Q: What is the target, and how does the starting design sit on it?

A: The target is a PadR family transcriptional regulator from Halobacteria, possibly just one domain of it, and the binder is a nanobody. The structures and binding outcomes here are all predictions, with no experimental measurements behind them.

Target sequence: MATFTGFQRDQLMVIAGLDNPSGQALKEDLEKEYDSEINHGRLYPNLDTLVYSGFVEKGTIDRRTNSHQITEEGRSALTDHLEWEQQYF

Starting design: QVQLQESGGGLVQAGGSLRLSCAASGSTFSLNTMGWYRQAPGKQRELLASITSSGRIYYADSVKDRFTISRDNAKNTVYLQINSLKPEDTAVYYCNSLRILHGLRFESYWGQGTQVTVSS

Here is the predicted structure of the unmutated complex.
Amino acid sequence: MATFTGFQRDQLMVIAGLDNPSGQALKEDLEKEYDSEINHGRLYPNLDTLVYSGFVEKGTIDRRTNSHQITEEGRSALTDHLEWEQQYF
Amino acid sequence: QVQLQESGGGLVQAGGSLRLSCAASGSTFSLNTMGWYRQAPGKQRELLASITSSGRIYYADSVKDRFTISRDNAKNTVYLQINSLKPEDTAVYYCNSLRILHGLRFESYWGQGTQVTVSS
């Protein structure tokens, strides 16, 4: 048994809050929160893991840019995790 | 516990096709997301395609016009049809089974891999 990483959770949360963001929009939003740079080698493999899991669906904004939408499965998983966290606050 | 066995790899000429299979045992296959990855020597493992238990499919941009993923829950098997093969497709192809648990928890299992070699 394993758990999706905190970085993957943060990616999923930001995707849920933005309107079908590009990878660049996701990166910029996370960099504001982290106050540090996130390179492509960290961003995209972790995003691919969320797509593989079925939590994020890739779409197209244009020929060079993909959009990312949280799925019903992703929202449910994130909600379940937040409920777990909430029992401690 | 899940055991995965890939098959269908081999040597093929450029422009050719192969059908990879991944048979699962010891699990509730129909509840799992199944995925195909590949890894060439000296490179990172890359996700190629996946299919969730609900039938949601993903393809990497590098392969989406040439590869097709499918699953047969009655046979506990996932397939990858790989067409129009190029020498750069040469790699070990791996099957992964992902079972989403509660919240952000999961179980993941890897097959041993099957070699695909594309000659020019």

Numbering runs sequentially along each chain, not by an antibody scheme. The binder's T33, G35, Y37, L47, S50, N96 and L98 surround Y52 on a target helix. In CDR2, R56 forms salt bridges with the target's E57 and E73, while Y58 rests against the target's V51 and K58. CDR3 runs along the target's N-terminal loop, where the binder's L104 and F106 pair backbone to backbone with F4 and A2, respectively.

Q: Is predicted binding worse or better with F106Y?

A: Worse. In the binder's CDR3, F106 lies against the target's A2, T3 and F4. With tyrosine the nanobody adopts a different pose, and Y106 meets the target's L82 instead. The added hydroxyl may fit poorly at the original site.

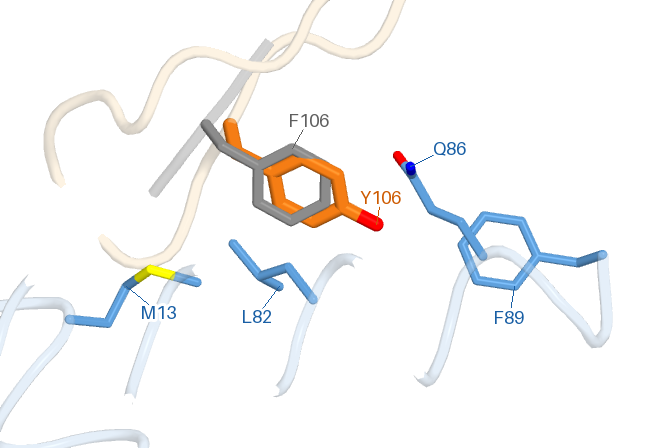
F106Y with the old binder laid onto the new pose near target M13, L82, Q86 and F89, showing the old side chain in gray, the new in orange and target residues in blue. Throughout, dashed lines are the polar contacts of just the one model drawn; the text goes by what most predictions agree on, which may be fewer bonds.

Q: Where does the G103D/L104T variant land relative to the best design so far?

A: Far below it in predicted binding, with no reliable placement on the target. The binder's G103 grazes target A77, D80 and H81, and L104 nestles among target F4, R9, A77 and H81. Aspartate might be repelled by D80, and threonine might underfill the leucine's site, but the effects cannot be separated.

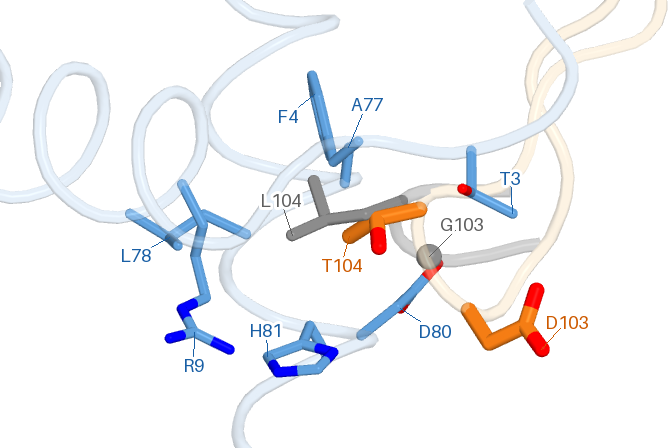
G103D/L104T with target F4, R9, A77, D80 and H81.

Q: Is R56I/L104M expected to bind less well than the best design so far?

A: Yes, much weaker binding is predicted, and the pose is uncertain. Isoleucine cannot make the binder's R56 salt bridges to target E57 and E73, while methionine changes the shape of the CDR3 side chain beside target F4. Either could contribute.

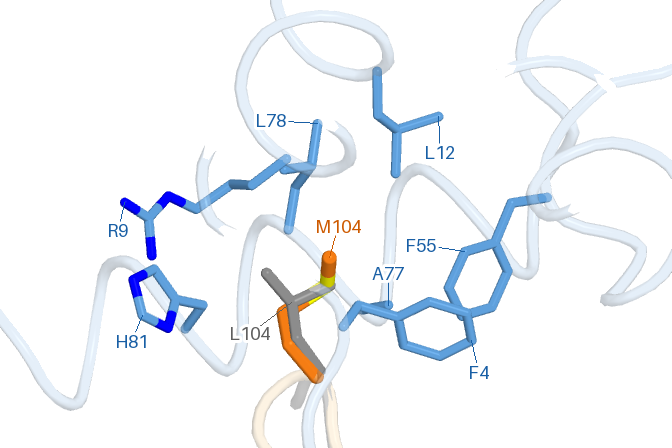
L104M with target F4, R9, L12, F55, A77 and H81.

Q: Is binding expected to be worse or better with Y58K/L104E/F106Q?

A: Far worse, and no dependable pose emerges. Two hydrophobic CDR3 side chains that touch target F4 become polar or charged, and the new CDR2 lysine could face the target's own K58. These are plausible costs, though none is isolated.

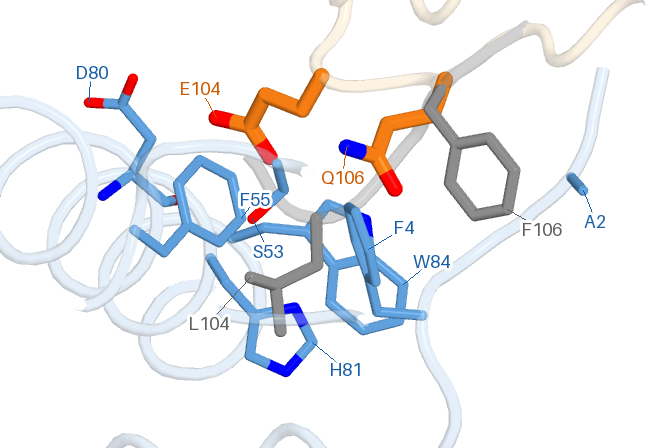
L104E/F106Q laid onto the earlier design's pose, near target A2, F4, F55 and H81.

Q: Where does L104P land against the best design so far?

A: Far below it in the predictions, without a convincing pose. The binder's L104 pairs with the backbone of target F4. Proline has no amide hydrogen to donate, restricts the backbone and has a shorter reach, so it probably disturbs both that pairing and the side-chain fit.

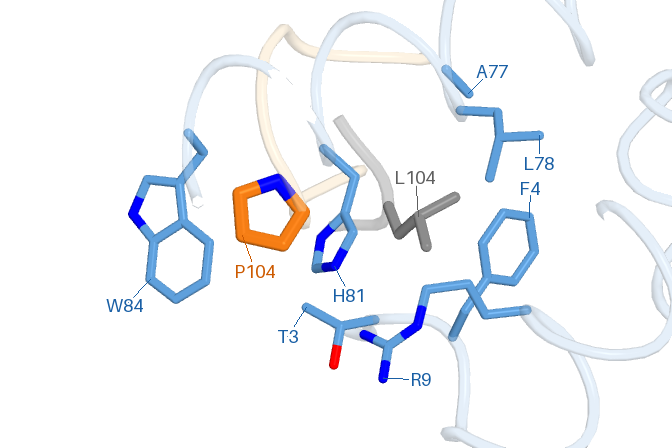
L104P with target F4, R9, A77 and H81.

Q: Is weaker binding predicted for G103F?

A: Yes, far weaker binding is expected, with no clear placement. The binder's G103 sits right by the target helix carrying A77, D80 and H81. There may be no room for a ring, or the loop may need glycine's flexibility.

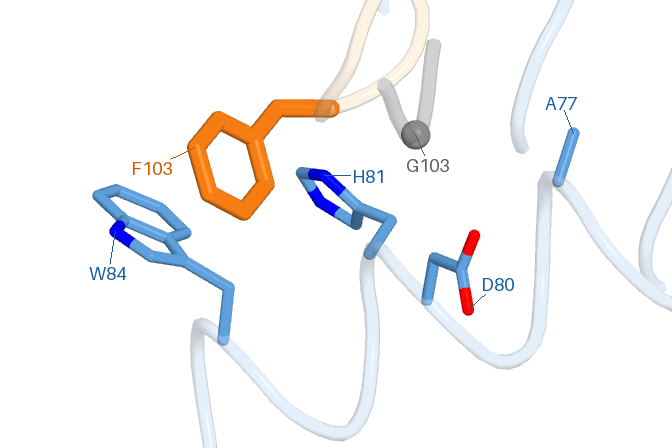
G103F with target A77, D80, H81 and W84.

Q: Is modelled binding worse or better with G35R/R56V/I100R?

A: Much worse, and the complex is not modelled reliably. The binder's G35 hydrogen-bonds through its backbone to target Y52, which an arginine could crowd. Valine cannot keep R56's salt bridges, and I100R puts a charge where isoleucine touches target F4 and F55. The loss cannot be assigned to any one replacement.

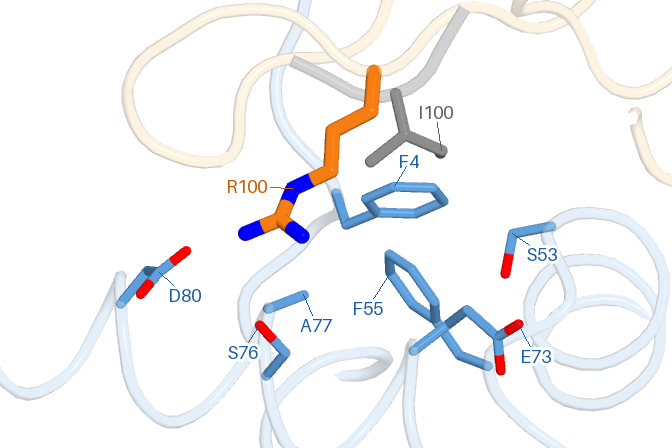
I100R laid onto the earlier design's pose, near target F4, S53, F55 and E73.

Q: Where does F106L land relative to the best design so far?

A: Below it in predicted binding. The binder's L106 still touches target A2, T3 and F4, but the backbone hydrogen bond to A2 is gone. Since tyrosine also does worse, the site seems to favor phenylalanine's particular size and shape.

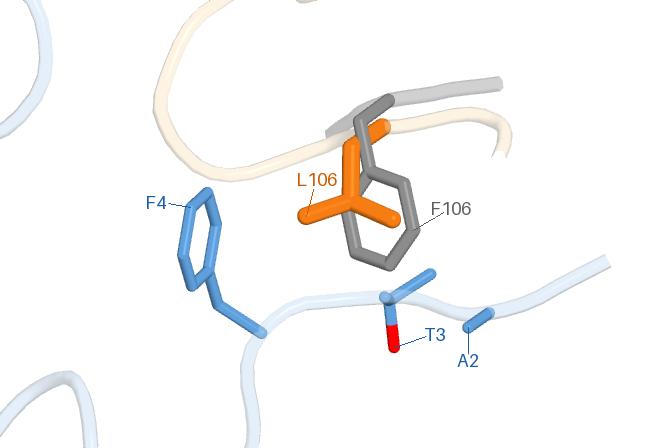
F106L with target A2, T3 and F4.

Q: Is G35L/G103E predicted to bind less well than the best design so far?

A: Yes, much weaker binding is expected, in a different pose. The binder's position 35 gives up its hydrogen bond to target Y52 and meets E83, while E103 ends up near the like charge of target D29. Both replacements add bulk where glycine lies close to the target, which may force the move.

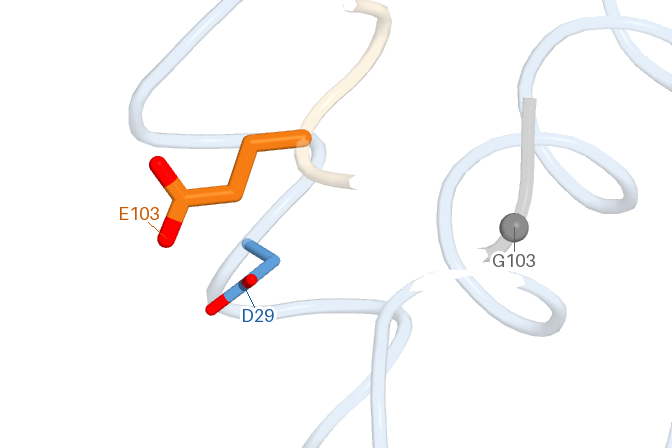
G103E near target D29, with the old binder laid onto the new pose.

Q: Is predicted binding worse or better with L104M alone?

A: Worse. Methionine keeps leucine's contacts and the backbone bond to target F4, and also reaches target L12 and F55. The contacts do not explain the decline, though a more flexible side chain may cost more to hold still. The milder loss here suggests that R56I contributes to the earlier pair's large drop.

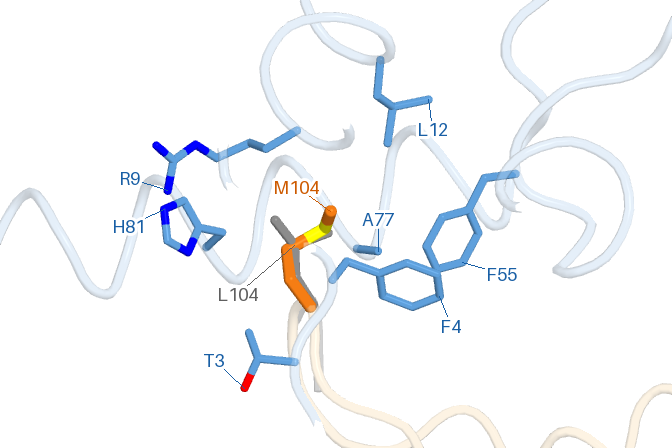
L104M with target F4, R9, L12, F55, A77 and H81.

Q: Where does G103T land against the best design so far?

A: Below it in the predictions. The binder's T103 gains a backbone hydrogen bond to target D80 and touches W84, while the binder's R105 reaches target T3. Those gains do not account for the result. As with phenylalanine, a side chain may strain a loop shape that suits glycine.

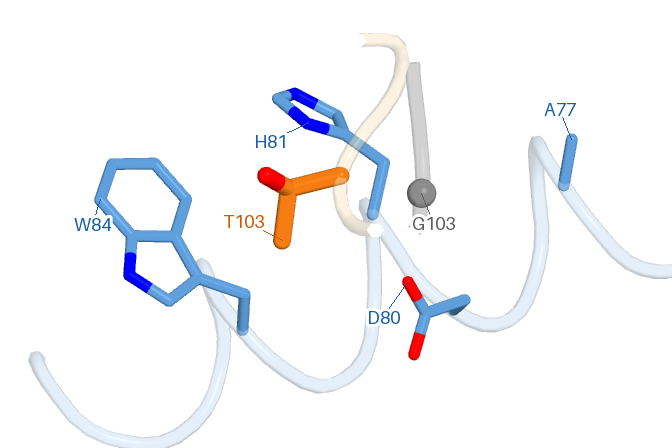
G103T with target A77, D80, H81 and W84.

Q: Is weaker binding expected from T52R/R56W/L104R?

A: Yes, far weaker binding is predicted, with no trustworthy pose. The binder's T52, which only brushes target G54, becomes much larger, and tryptophan cannot replace R56's salt bridges. Arginine at 104 would also bring positive charge toward target R9. Their separate effects are unknown.

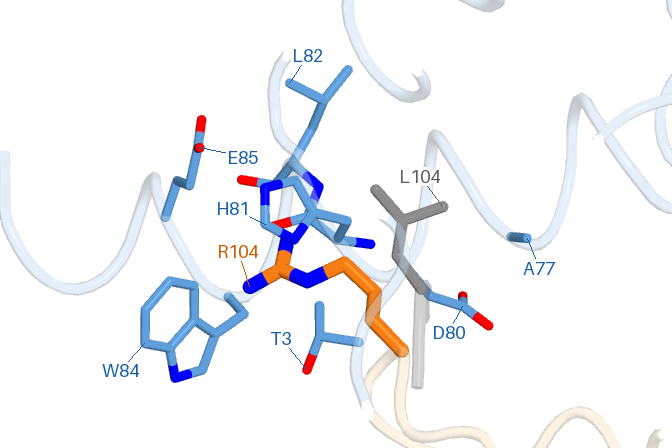
L104R laid onto the earlier design's pose, near target T3, A77, D80 and H81.

Q: Is computed binding worse or better with M34F/Y58N?

A: Better, so this becomes the best design so far. In CDR1, position 34 hardly touches target Y52 with either side chain. In CDR2, N58 keeps the contact with target V51 but loses tyrosine's contact with target K58. The binder's Y59 backbone now hydrogen-bonds to that lysine, and its D61 to target N66. A smaller residue at 58 may let this stretch settle closer, though M34F could also contribute.

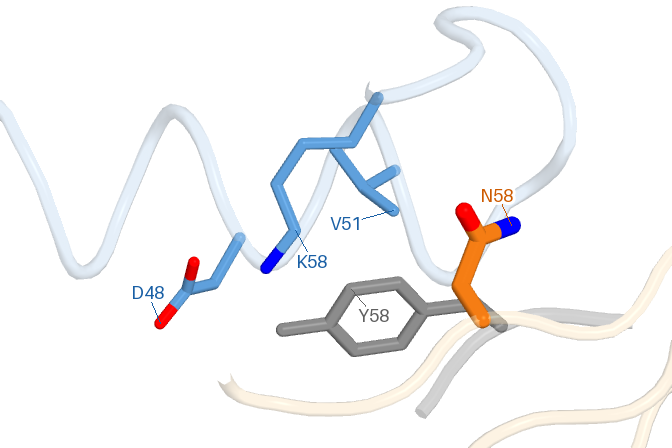
Y58N with target D48, V51 and K58.

Q: Where does I100N land relative to this new best design so far?

A: On par in predicted binding, so it is not kept. In CDR3, asparagine loses isoleucine's contact with target F4, keeps F55 and hydrogen-bonds to the backbone of target S53. The binder's R56 also loses its salt bridge to target E57 and its contact with T71. Gains and losses may cancel.

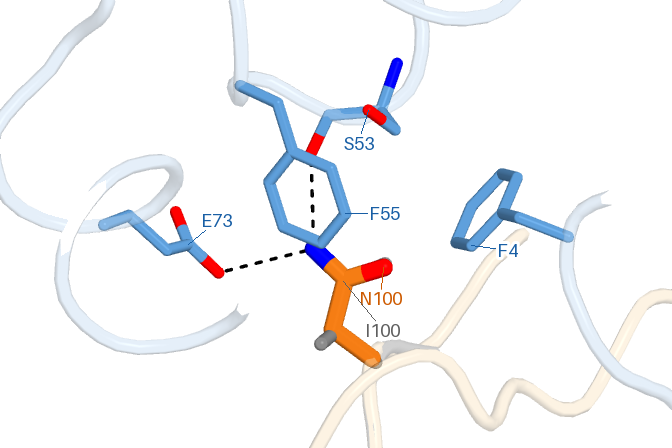
I100N with target F4, S53, F55 and E73.

Q: Is L98N/I100V/G103E expected to bind less well than the best design so far?

A: Yes, much weaker binding is predicted, and the placement is unreliable. Asparagine replaces the binder's hydrophobic L98 against target Y52 and S53, valine shortens the side chain by target F4 and F55, and glutamate would sit near target D80. The result fits the other losses at G103, without singling it out.

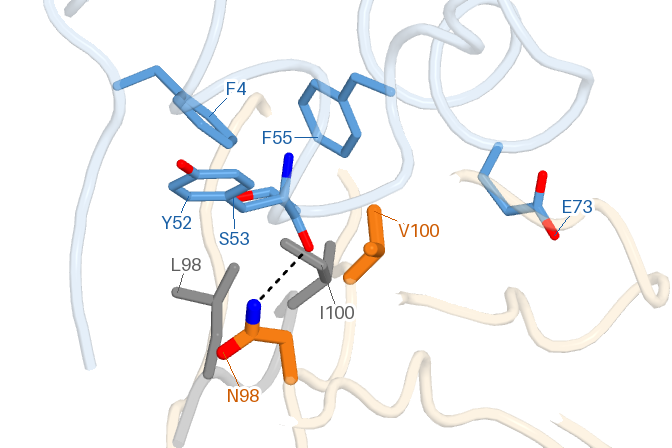
L98N/I100V with target F4, Y52, S53 and F55.

Q: Is predicted binding worse or better with H102R?

A: Neither; it is about the same, and the replacement is not kept. The binder's H102 rests on target D80, whereas arginine only skims D80 and E83. Despite the opposite charges, no salt bridge appears.

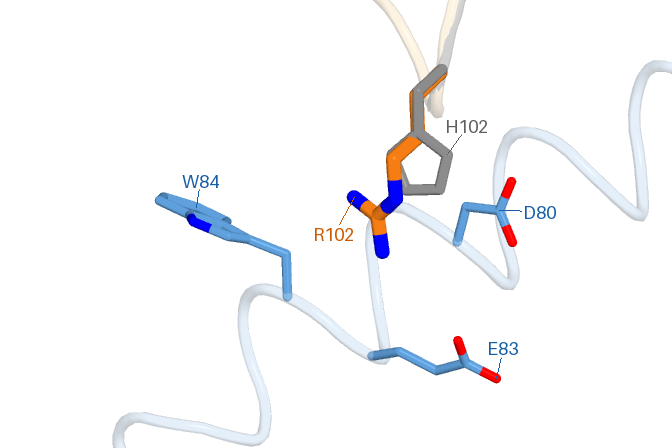
H102R with target D80, E83 and W84.

Q: Where does F34M/I57T/N58Y land against the best design so far?

A: Below it in the predictions. This restores the binder's original 34 and 58 and changes 57, which makes no steady target contact either way. Tyrosine again touches target K58, but the hydrogen bonds from the binder's Y59 and D61 disappear, as does R56's salt bridge to target E57. That supports keeping F34 and N58 without showing which matters more.

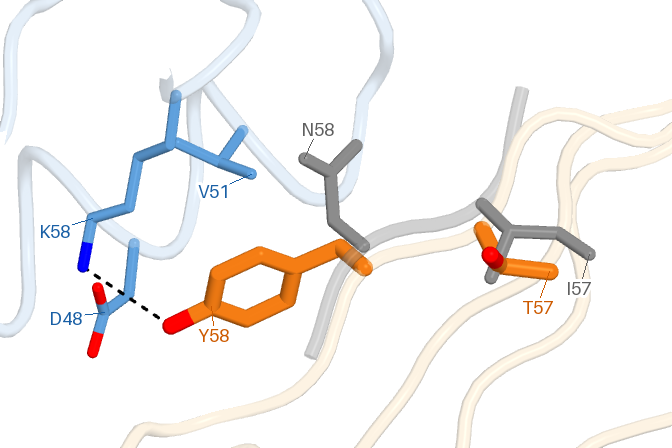
I57T/N58Y with target D48, V51 and K58.

Q: Is weaker binding predicted for N32L/I100N/H102R?

A: No, better binding is expected, and all three are carried forward. The binder's N100 again bonds to the backbone of target S53, R102 grazes target D80, and R56 loses contact with target T71. Position 32 in CDR1 has no steady target contact before or after. Since I100N and H102R are each neutral alone, the gain may come from N32L or from the combination; the contacts do not explain it.

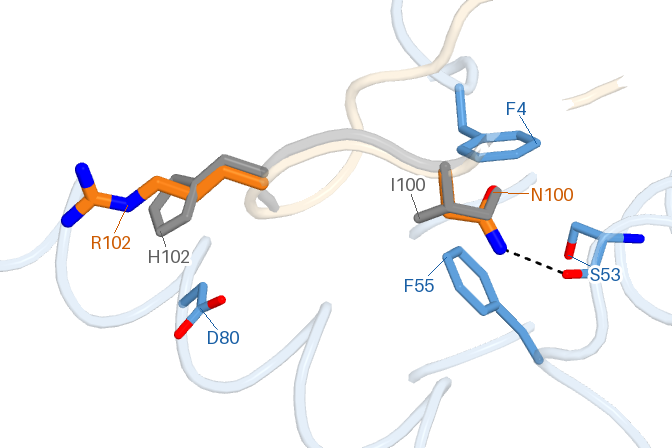
I100N/H102R with target F4, S53, F55 and D80.

Q: Is modelled binding worse or better with T33P?

A: Better, and it is kept. Like threonine, proline at the binder's position 33 lies against target Y52, and the binder's N58 gains a hydrogen bond to target D48. Proline may stiffen CDR1 in a suitable shape while offering the tyrosine ring a nonpolar surface.

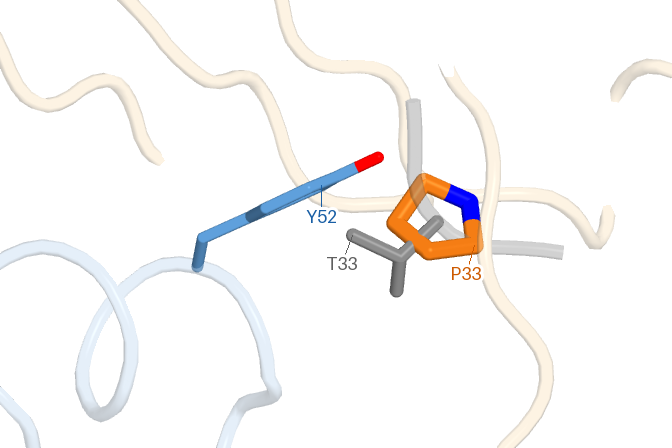
T33P with target Y52.

Q: Which design comes out best overall?

A: The one carrying N32L/T33P/M34F/Y58N/I100N/H102R. It is predicted to bind far better than the starting design, and its interface is modelled with confidence.

Final design: QVQLQESGGGLVQAGGSLRLSCAASGSTFSLLPFGWYRQAPGKQRELLASITSSGRINYADSVKDRFTISRDNAKNTVYLQINSLKPEDTAVYYCNSLRNLRGLRFESYWGQGTQVTVSS

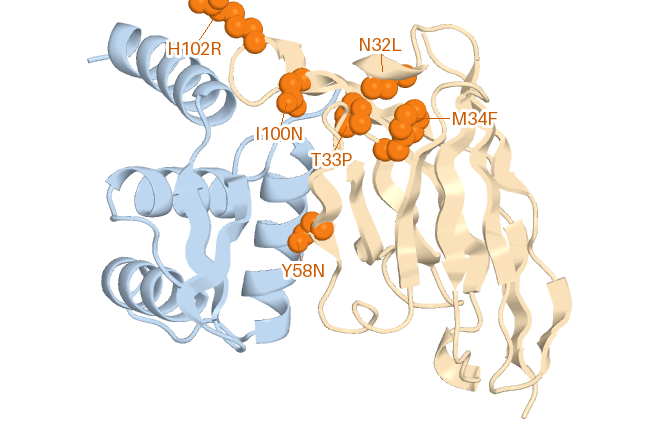
The whole final complex, with the target pale blue, the binder pale orange and side chains that differ from the start as orange spheres.

Q: What does this target want from a binder?

A: The predictions favor enclosing target Y52 with the binder's P33, G35, Y37, L47, S50, N96 and L98, combining close-fitting side chains with hydrogen bonds. They also favor a CDR3 that pairs with the backbone of the target's N-terminal loop, with leucine at 104 and phenylalanine at 106, preceded by glycine at 103.

Around these sites, polar partners suit the target. The binder's R56 forms a salt bridge with target E57, N58 hydrogen-bonds to target D48 and K58, and N100 to the target's S53 backbone and E73. Position 100 accepts isoleucine or asparagine, and 102 histidine or arginine. L32 and F34 belong to favored combinations, but their own contributions are unresolved.

The predictions argue against a side chain at 103, proline at 104, and even conservative replacements at 104 or 106. Enlarging G35 or removing R56 also looks risky, although those changes appear only alongside others. On this target, extra contacts alone do not ensure better predicted binding.